Mutating an antibody against ribosomal protein bL12

The target was the bacterial large ribosomal subunit protein bL12: MADNKKKPEITLDAKLQKIADQIEKLTVVEVADLAKYLEEKFGVSAMPMIAAQAGTTAPAKAGEEAPTEEKTAFNVVLTASGDKKLAVIKAVRELRQDLGLMDAKKMVETPPQELLTGVKKPEAEEAKKKLEEAGATVELK

The starting antibody Fv, numbered sequentially along each chain: VH: QVQLQESGPGLVKPSETLSLTCSISGVSISDADNSWIRQSPGKGLEWIGYIYYDVTTTYNPSLKSRLTISVDTSKNQFSLKITSVTAADTAVYYCASERLVEDQLEEYWGQGTPVTVSS VL: EIVLTQSPATLSVSPGGRASLSCRASQSIDDDLSWYQQKPGQAPRLVIYGDSDRATDISPRFSGSRSGTDFNLTISRMQSGDFAVYFCQQRKGGPWTFGQGTKLEIK

Backbone model:
């Protein structure tokens, strides 16, 4: 009947929980097909999350494994600007197109500065790469 | 030597489009904030907006829906269009370009061009 | 909108004298205050930015200062080329606004 199998759910947004519930109803073949479709569409491995939901014991079950310690959202923090301030200012303004010239200069001159907040890992790493190519020191937090 | 020069019609009819061009010589238009400013007896100096590469910034709500600032890097020019003009848009219009050079702000202005909105 | 109030509206100073122009912001703008000089028939020219940094080729006779939301431009040893209208401008909040100007004229 209602199988209150006892495990407190991992904390998910309601939107994500609905998706998880639907995936749980799929057969193993259907999950495999969905995983293949997503992999082809995005060209990268989005599969660990879906596979964890459909083909393996849920990570929330025991809490012993901490796959969620790999963050899904990152802050890009400028910690030092180096000697090439103009290049860093340009890179900052490419990431933050809302910044005026003097606002960007001020941020670059007064680290630490949080340039991006709550972005996904690919975006965070691309931003870090761009800033480091300009000569800055950057942390993802 | 850096020079900016505004060009465009000095008289525009109400409800039509004001259109101006700023030509920059002596420096590339790239890596700079390229601005339009106007000055009128009624409102004094008003910073209309600026463009950095192809990203426009303006905060004036009465202009935001009527304003287009664009850039032509091949001609080293940027332009201003204000649609649906009224007498309130009568002013001397200036273009300006500012950039950082060795941690110093450099700012250059055109001579200004008067624009009258009148029938 | 951030209002900048300049005082006095007109200031008369003898050549060789010292001028002090005031600009007050309606709210905090940090150091985001610039000073412009405008002579008749000419575009404004940047004199001071960041409340105290002199623009390129500006004489050290020009200095800017801030106390809270009160900003001052000081011009020492006034020369004939210094008599003009001076505007302050803030860039802390949009829209970027100017003061109404102070006319600096020969006494």
């Amino acid at each position: 009947m209602a199988d209150n199998k006892k495990k407190p759910e991992i904390t998910l947004d309601a939107k994500l929980q609905k998706i998880a519930d639907q995936i749980e109803k799929l057969t193993v073949v259907e999950v495999a097909d969905l995983a293949k479709y997503l992999e082809e569409k995005f060209g990268v491995s989005a599969m660990p999350m879906i596979a964890a939901q459909a083909g393996t014991t849920a990570p929330a079950k025991a809490g012993e494994e901490a796959p969620t310690e790999e963050k899904t959202a990152f802050n890009v923090v400028l910690t030092a600007s180096g000697d090439k301030k103009l290049a860093v200012i340009k890179a900052v303004r490419e990431l933050r197109q809302d910044l005026g010239l003097m606002d960007a200069k001020k941020m670059v001159e007064t680290p630490p500065q949080e340039l991006l907040t709550g972005v996904k890992k690919p975006e965070a790493e691309e931003a870090k790469k761009k800033l480091e190519e300009a000569g800055a020191t950057v942390e993802l937090k | 030597q850096v020079q900016l020069q505004e060009s465009g019609p000095g008289l525009v009819k109400p409800s039509e489009t004001l259109s101006l061009t700023c030509s920059i010589s002596g420096v590339s238009i790239s890596d700079a904030d390229n601005s339009w400013i106007r000055q009128s007896p009624g409102k004094g100096l008003e910073w209309i907006g600026y463009i950095y590469y192809d990203v426009t910034t303006t905060y004036n709500p009465s202009l935001k829906s009527r304003l287009t600032i664009s850039v032509d890097t091949s001609k080293n020019q940027f332009s201003l269009k204000i649609t649906s003009v009224t007498a309130a848009d009568t002013a001397v219009y200036y273009c300006a370009s500012e950039r950082l050079v060795e941690d110093q702000l450099e700012e250059y202005w055109g001579q200004g061009t008067p624009v009258t909105v009148s029938s | 909108e951030i209002v900048l109030t300049q005082s006095p509206a007109t200031l008369s100073v003898s050549p060789g004298g010292r001028a002090s122009l005031s600009c007050r912001a309606s709210q905090s703008i940090d150091d985001d205050l610039s000073w412009y000089q405008q002579k008749p028939g000419q575009a404004p020219r940047l004199v001071i930015y960041g409340d105290s940094d002199r623009a390129t080729d500006i004489s050290p006779r020009f200095s800017g200062s801030r106390s809270g939301t009160d900003f001052n431009l000081t011009i020492s040893r006034m020369q004939s080329g210094d008599f003009a209208v001076y505007f302050c401008q803030q860039r802390k909040g949009g829209p970027w606004t100017f003061g109404q100007g102070t006319k600096l004229e020969i006494k």

All structures and binding outcomes here were computed, and none was measured.

The first variant combined heavy p.Tyr52Leu, p.Tyr53Asn and p.Asp54Thr with light p.Asp51Ala. It was superior by the score and became the parent sequence. In CDR-H2, Tyr52 had rested against target Arg93, whereas Leu52 lay along the target's Asp98, Leu99 and Gly100 loop. Heavy Thr56 gained a hydrogen bond to the target's Gln97 backbone, though light Asp31 lost its salt bridge to target Lys106. The other mutated residues made little or no contact. A closer fit to the loop may explain the gain.

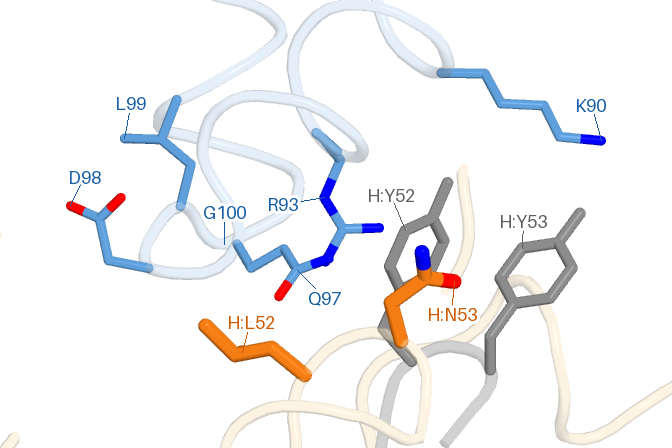
Heavy p.Tyr52Leu and p.Tyr53Asn (old side chains gray, new orange) beside target Arg93 and Gln97 to Gly100 (blue). In every panel, a dashed line is a polar contact in that particular model; a bond that most other predictions lack is treated as absent in the text.

With heavy p.Glu98Met, p.Leu100Trp and p.Leu105Ile plus light p.Asp30Tyr, predicted affinity held about level, and the parent sequence stayed. In CDR-H3, Met98 reached target Met102, Ile105 shifted from Met102 to target Leu101 and Lys105, and Trp100 met the same residues as the smaller leucine. Light Tyr30 gave up a salt bridge to target Lys106, so gains and losses may have cancelled.

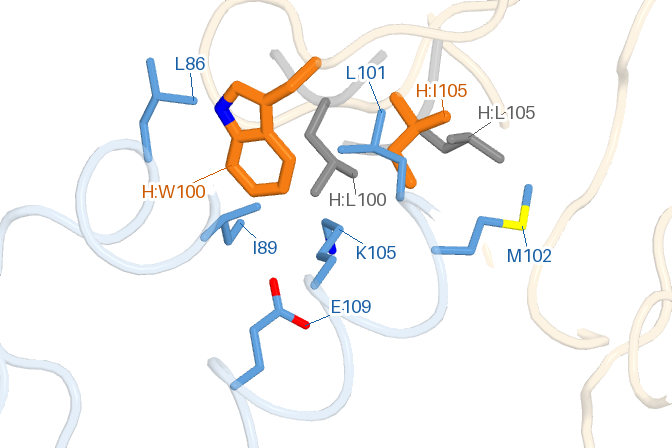
Heavy p.Leu100Trp and p.Leu105Ile near target Leu86, Leu101, Met102 and Lys105, with the old binder overlaid on the new pose.

Next came heavy p.Glu98Leu and light p.Asp32Lys. Predicted affinity rose sharply, and this became the parent sequence. Heavy Glu98 had only grazed target Leu101, while Leu98 nestled against both Leu101 and Met102. In CDR-L1, Asp32 had sat near the like charge of target Asp103, and Lys32 turned that repulsion into a salt bridge. Both changes made chemical sense, but their shares could not be separated.

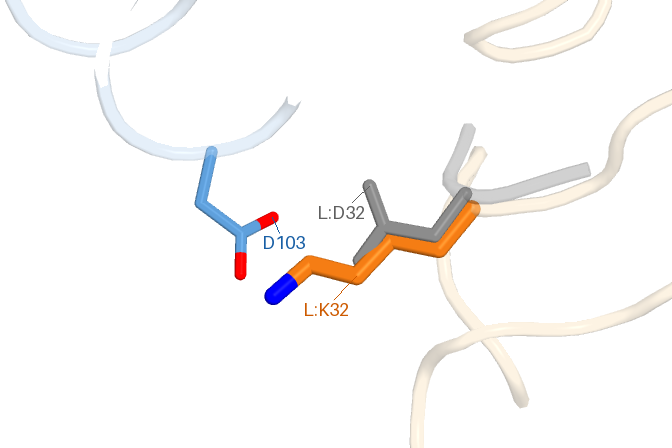
Light p.Asp32Lys beside target Asp103, with the old binder overlaid on the new pose.

Heavy p.Val55Gly with p.Leu105Ile was inferior by the score. Ile105 kept the leucine's contacts with target Met102 and Lys105, but Gly55 had no side chain to lay against target Gln97. Heavy Asp33 also lost packing against target Gly100 and Leu101. New hydrogen bonds from heavy Asn53 and Thr54 apparently did not compensate.

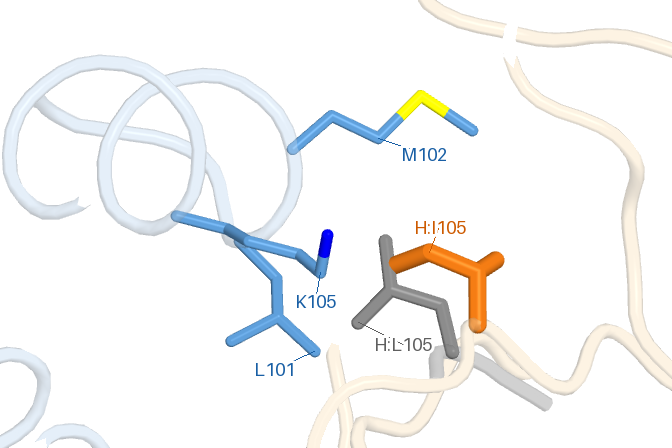
Heavy p.Leu105Ile beside target Leu101, Met102 and Lys105.

Heavy p.Ala32Leu and p.Arg99Leu lowered predicted affinity. In CDR-H1, Ala32 had brushed target Arg93 and Leu101, yet the larger leucine made no stable contact. Heavy residue 99 remained at the fringe of target Leu101. Heavy Asp33, Asn53 and Val55 each lost a contact, suggesting that the neighbouring loops had been disturbed.

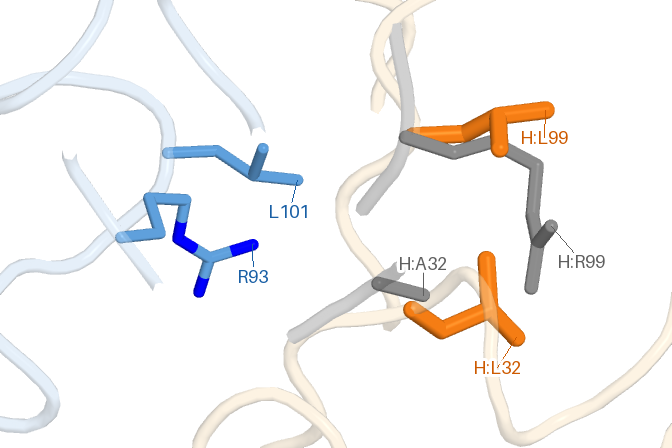
Heavy p.Arg99Leu and p.Ala32Leu near target Arg93 and Leu101.

Pairing heavy p.Asp33Gly with p.Leu52Ala made predicted affinity fall steeply, and no reliable binding pose emerged. Asp33 had formed a salt bridge with target Arg93 and a hydrogen bond to the target's Leu101 backbone, while Leu52 had covered the adjoining loop. Trimming both side chains probably removed the main grip on this patch.

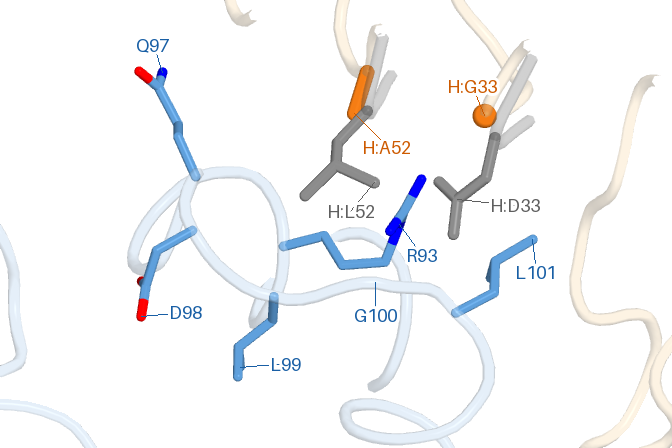
Heavy p.Leu52Ala and p.Asp33Gly near target Arg93 and Gln97 to Leu101, overlaid on the parent pose.

Heavy p.Leu100Gln with light p.Tyr49His scored about the same as the parent sequence, which was kept. Gln100 lay against target Leu86 and Lys105 just as leucine had, so this spot seemed to accept a polar side chain. In the light framework, His49 retained the tyrosine's contact with target Met102 but not its hydrogen bond to Lys105.

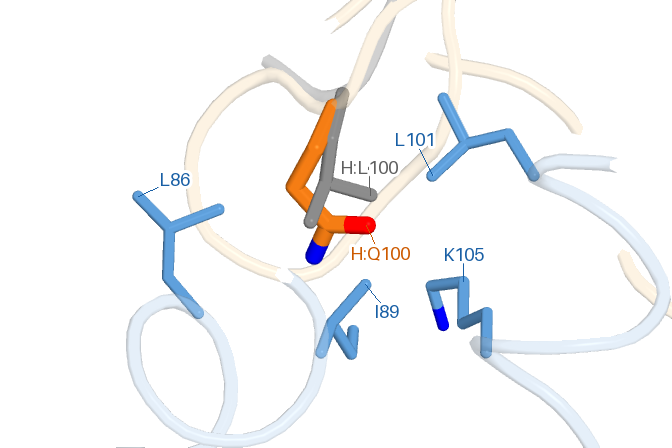
Heavy p.Leu100Gln among target Leu86, Ile89, Leu101 and Lys105.

Predicted affinity fell with heavy p.Asn34Leu and light p.Ile29Val. Neither position held a steady contact before or after, so direct interactions did not explain the result. Heavy Asp33 slipped from target Gly100 and heavy Val55 from target Gln97, perhaps through a change in loop support.

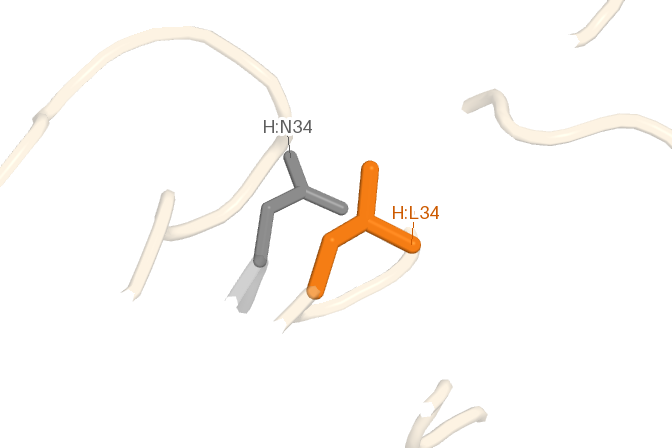
Heavy p.Asn34Leu, with no target residue close enough to draw.

The variant carrying heavy p.Ala32Phe and p.Thr56Ser was inferior by the score. Like leucine before it, Phe32 lost the alanine's light touch on the target. Ser56 kept a hydroxyl but lost the hydrogen bond to the target's Gln97 backbone. Threonine's extra methyl group may have helped orient that bond.

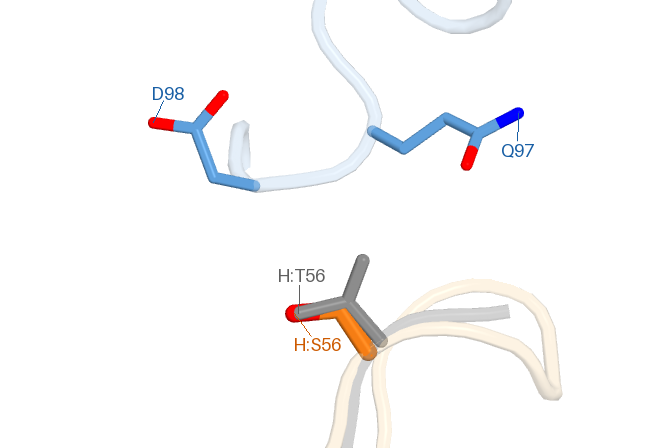
Heavy p.Thr56Ser beside target Gln97 and Asp98.

Heavy p.Asp33Leu and p.Asp103Gly brought a large fall in predicted affinity and left the model without a trustworthy pose. Heavy Asp103 had only skimmed target Lys85 and Lys105, so position 33 was the likelier cause. Leucine resembles aspartate in shape, but offers neither a charge for target Arg93 nor a side-chain hydrogen bond acceptor.

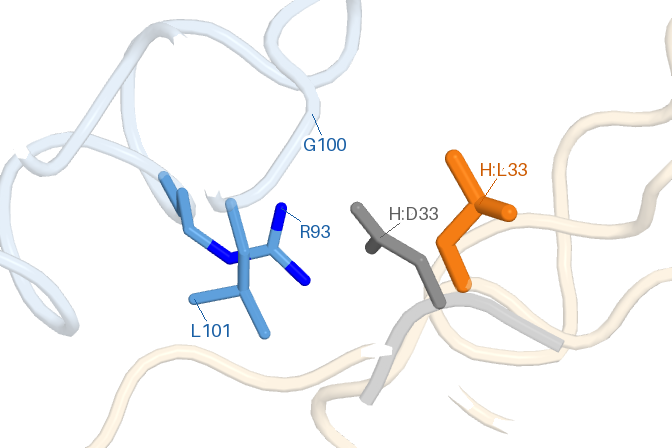
Heavy p.Asp33Leu near target Arg93, Gly100 and Leu101, overlaid on the parent pose.

Another variant joined heavy p.Ala32Leu, p.Leu52Thr, p.Gln104Lys and p.Glu106Ile. By the score, it was inferior. Thr52 still met target Asp98 and Leu99 but no longer reached Gly100, while Leu32 again made no lasting contact. Lys104 only grazed target Lys105, and position 106 stayed out of contact. Heavy Asp33, Asn53 and Val55 lost packing too, suggesting a looser fit.

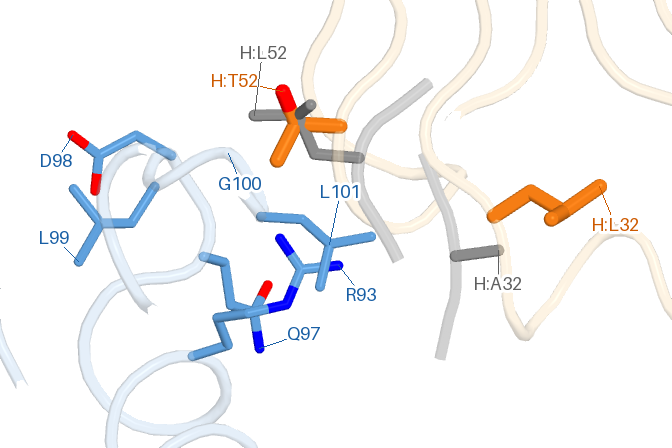
Heavy p.Leu52Thr and p.Ala32Leu near target Arg93 and Gln97 to Leu101.

When heavy p.Arg99Leu was paired with light p.Asp31Asn, predicted affinity fell. Light Asp31 had regained its salt bridge to target Lys106 in the parent sequence, and neutral asparagine made only glancing contact there. The missing charge was a plausible cause, although heavy Leu99, still marginal at the interface, had now appeared in two inferior variants.

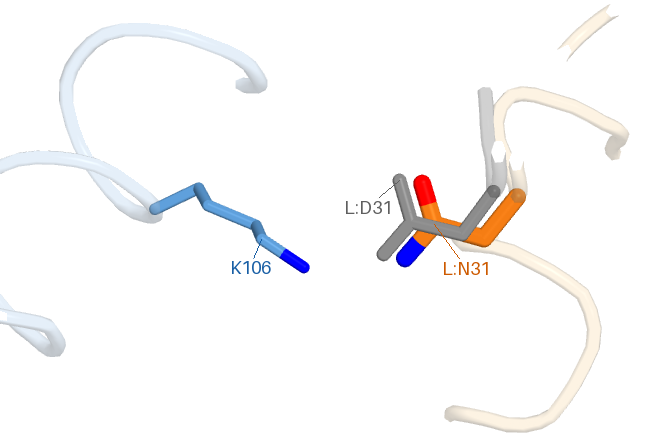
Light p.Asp31Asn beside target Lys106.

Heavy p.Asp33Val with p.Asn53Asp was far inferior by the score, and its pose could not be placed with confidence. Valine could not supply Asp33's polar bonds. Asn53 had lain against target Arg93, but putting an acid there did not rescue the design, suggesting that the exact placement of the charge mattered.

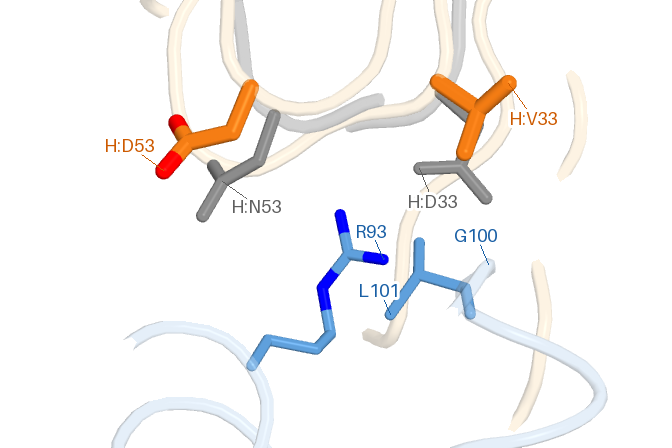
Heavy p.Asp33Val and p.Asn53Asp near target Arg93, Gly100 and Leu101, overlaid on the parent pose.

With heavy p.Ala32Leu and p.Leu52Gly plus light p.Lys32Arg and p.Arg91Gln, predicted affinity fell a long way. Light Arg32 preserved the salt bridge to target Asp103, but light Gln91 in CDR-L3 lost the arginine's packing on target Met102. Heavy Gly52 let go of the target loop, and heavy Leu32 again lacked contact. The pose shifted, bringing heavy Tyr50 against target Gly100 and Leu101 while heavy Thr56 lost its hydrogen bond. The lost packing probably outweighed the new contacts.

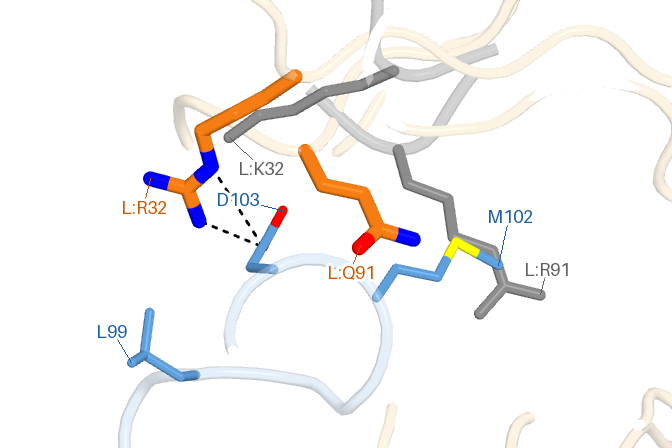
Light p.Lys32Arg and p.Arg91Gln near target Leu99, Met102 and Asp103.

The best design was therefore the third variant, carrying heavy p.Tyr52Leu, p.Tyr53Asn, p.Asp54Thr and p.Glu98Leu with light p.Asp32Lys and p.Asp51Ala. It was far superior to the start by the score, with a moderately confident predicted interface.

Its sequence: VH: QVQLQESGPGLVKPSETLSLTCSISGVSISDADNSWIRQSPGKGLEWIGYILNTVTTTYNPSLKSRLTISVDTSKNQFSLKITSVTAADTAVYYCASLRLVEDQLEEYWGQGTPVTVSS VL: EIVLTQSPATLSVSPGGRASLSCRASQSIDDKLSWYQQKPGQAPRLVIYGASDRATDISPRFSGSRSGTDFNLTISRMQSGDFAVYFCQQRKGGPWTFGQGTKLEIK

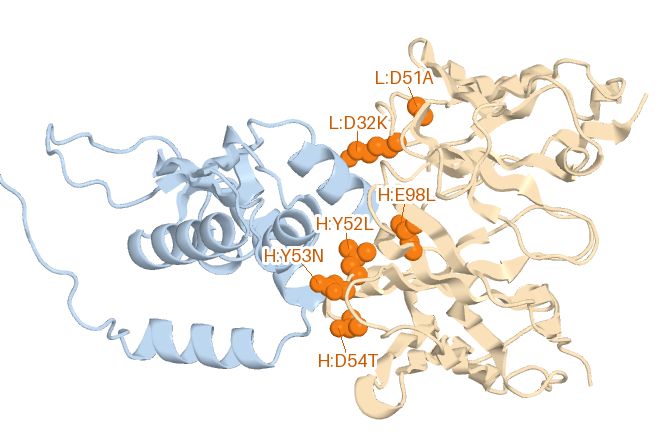
The final complex, with the target pale blue, the binder pale orange and the changed side chains as orange spheres.

The predictions favored matching this target's charges: aspartate at heavy 33 for Arg93 and the Leu101 backbone, aspartates at heavy 31 for Lys90 and light 31 for Lys106, and lysine at light 32 for Asp103. Along the target's Gln97 to Gly100 loop, they favored heavy Leu52, Val55 and the hydrogen-bonding Thr56. Around target Met102, they favored nonpolar packing from heavy Leu98 and Leu105, joined by light Tyr49 and Arg91. Heavy 100 appeared tolerant of both bulk and polarity.

Since mutations were always combined, each preference remains an inference. The predictions argued most strongly against replacing heavy Asp33 or shrinking heavy Leu52. They also discouraged enlarging heavy Ala32, putting leucine at heavy 99, and placing an acid opposite target Asp103.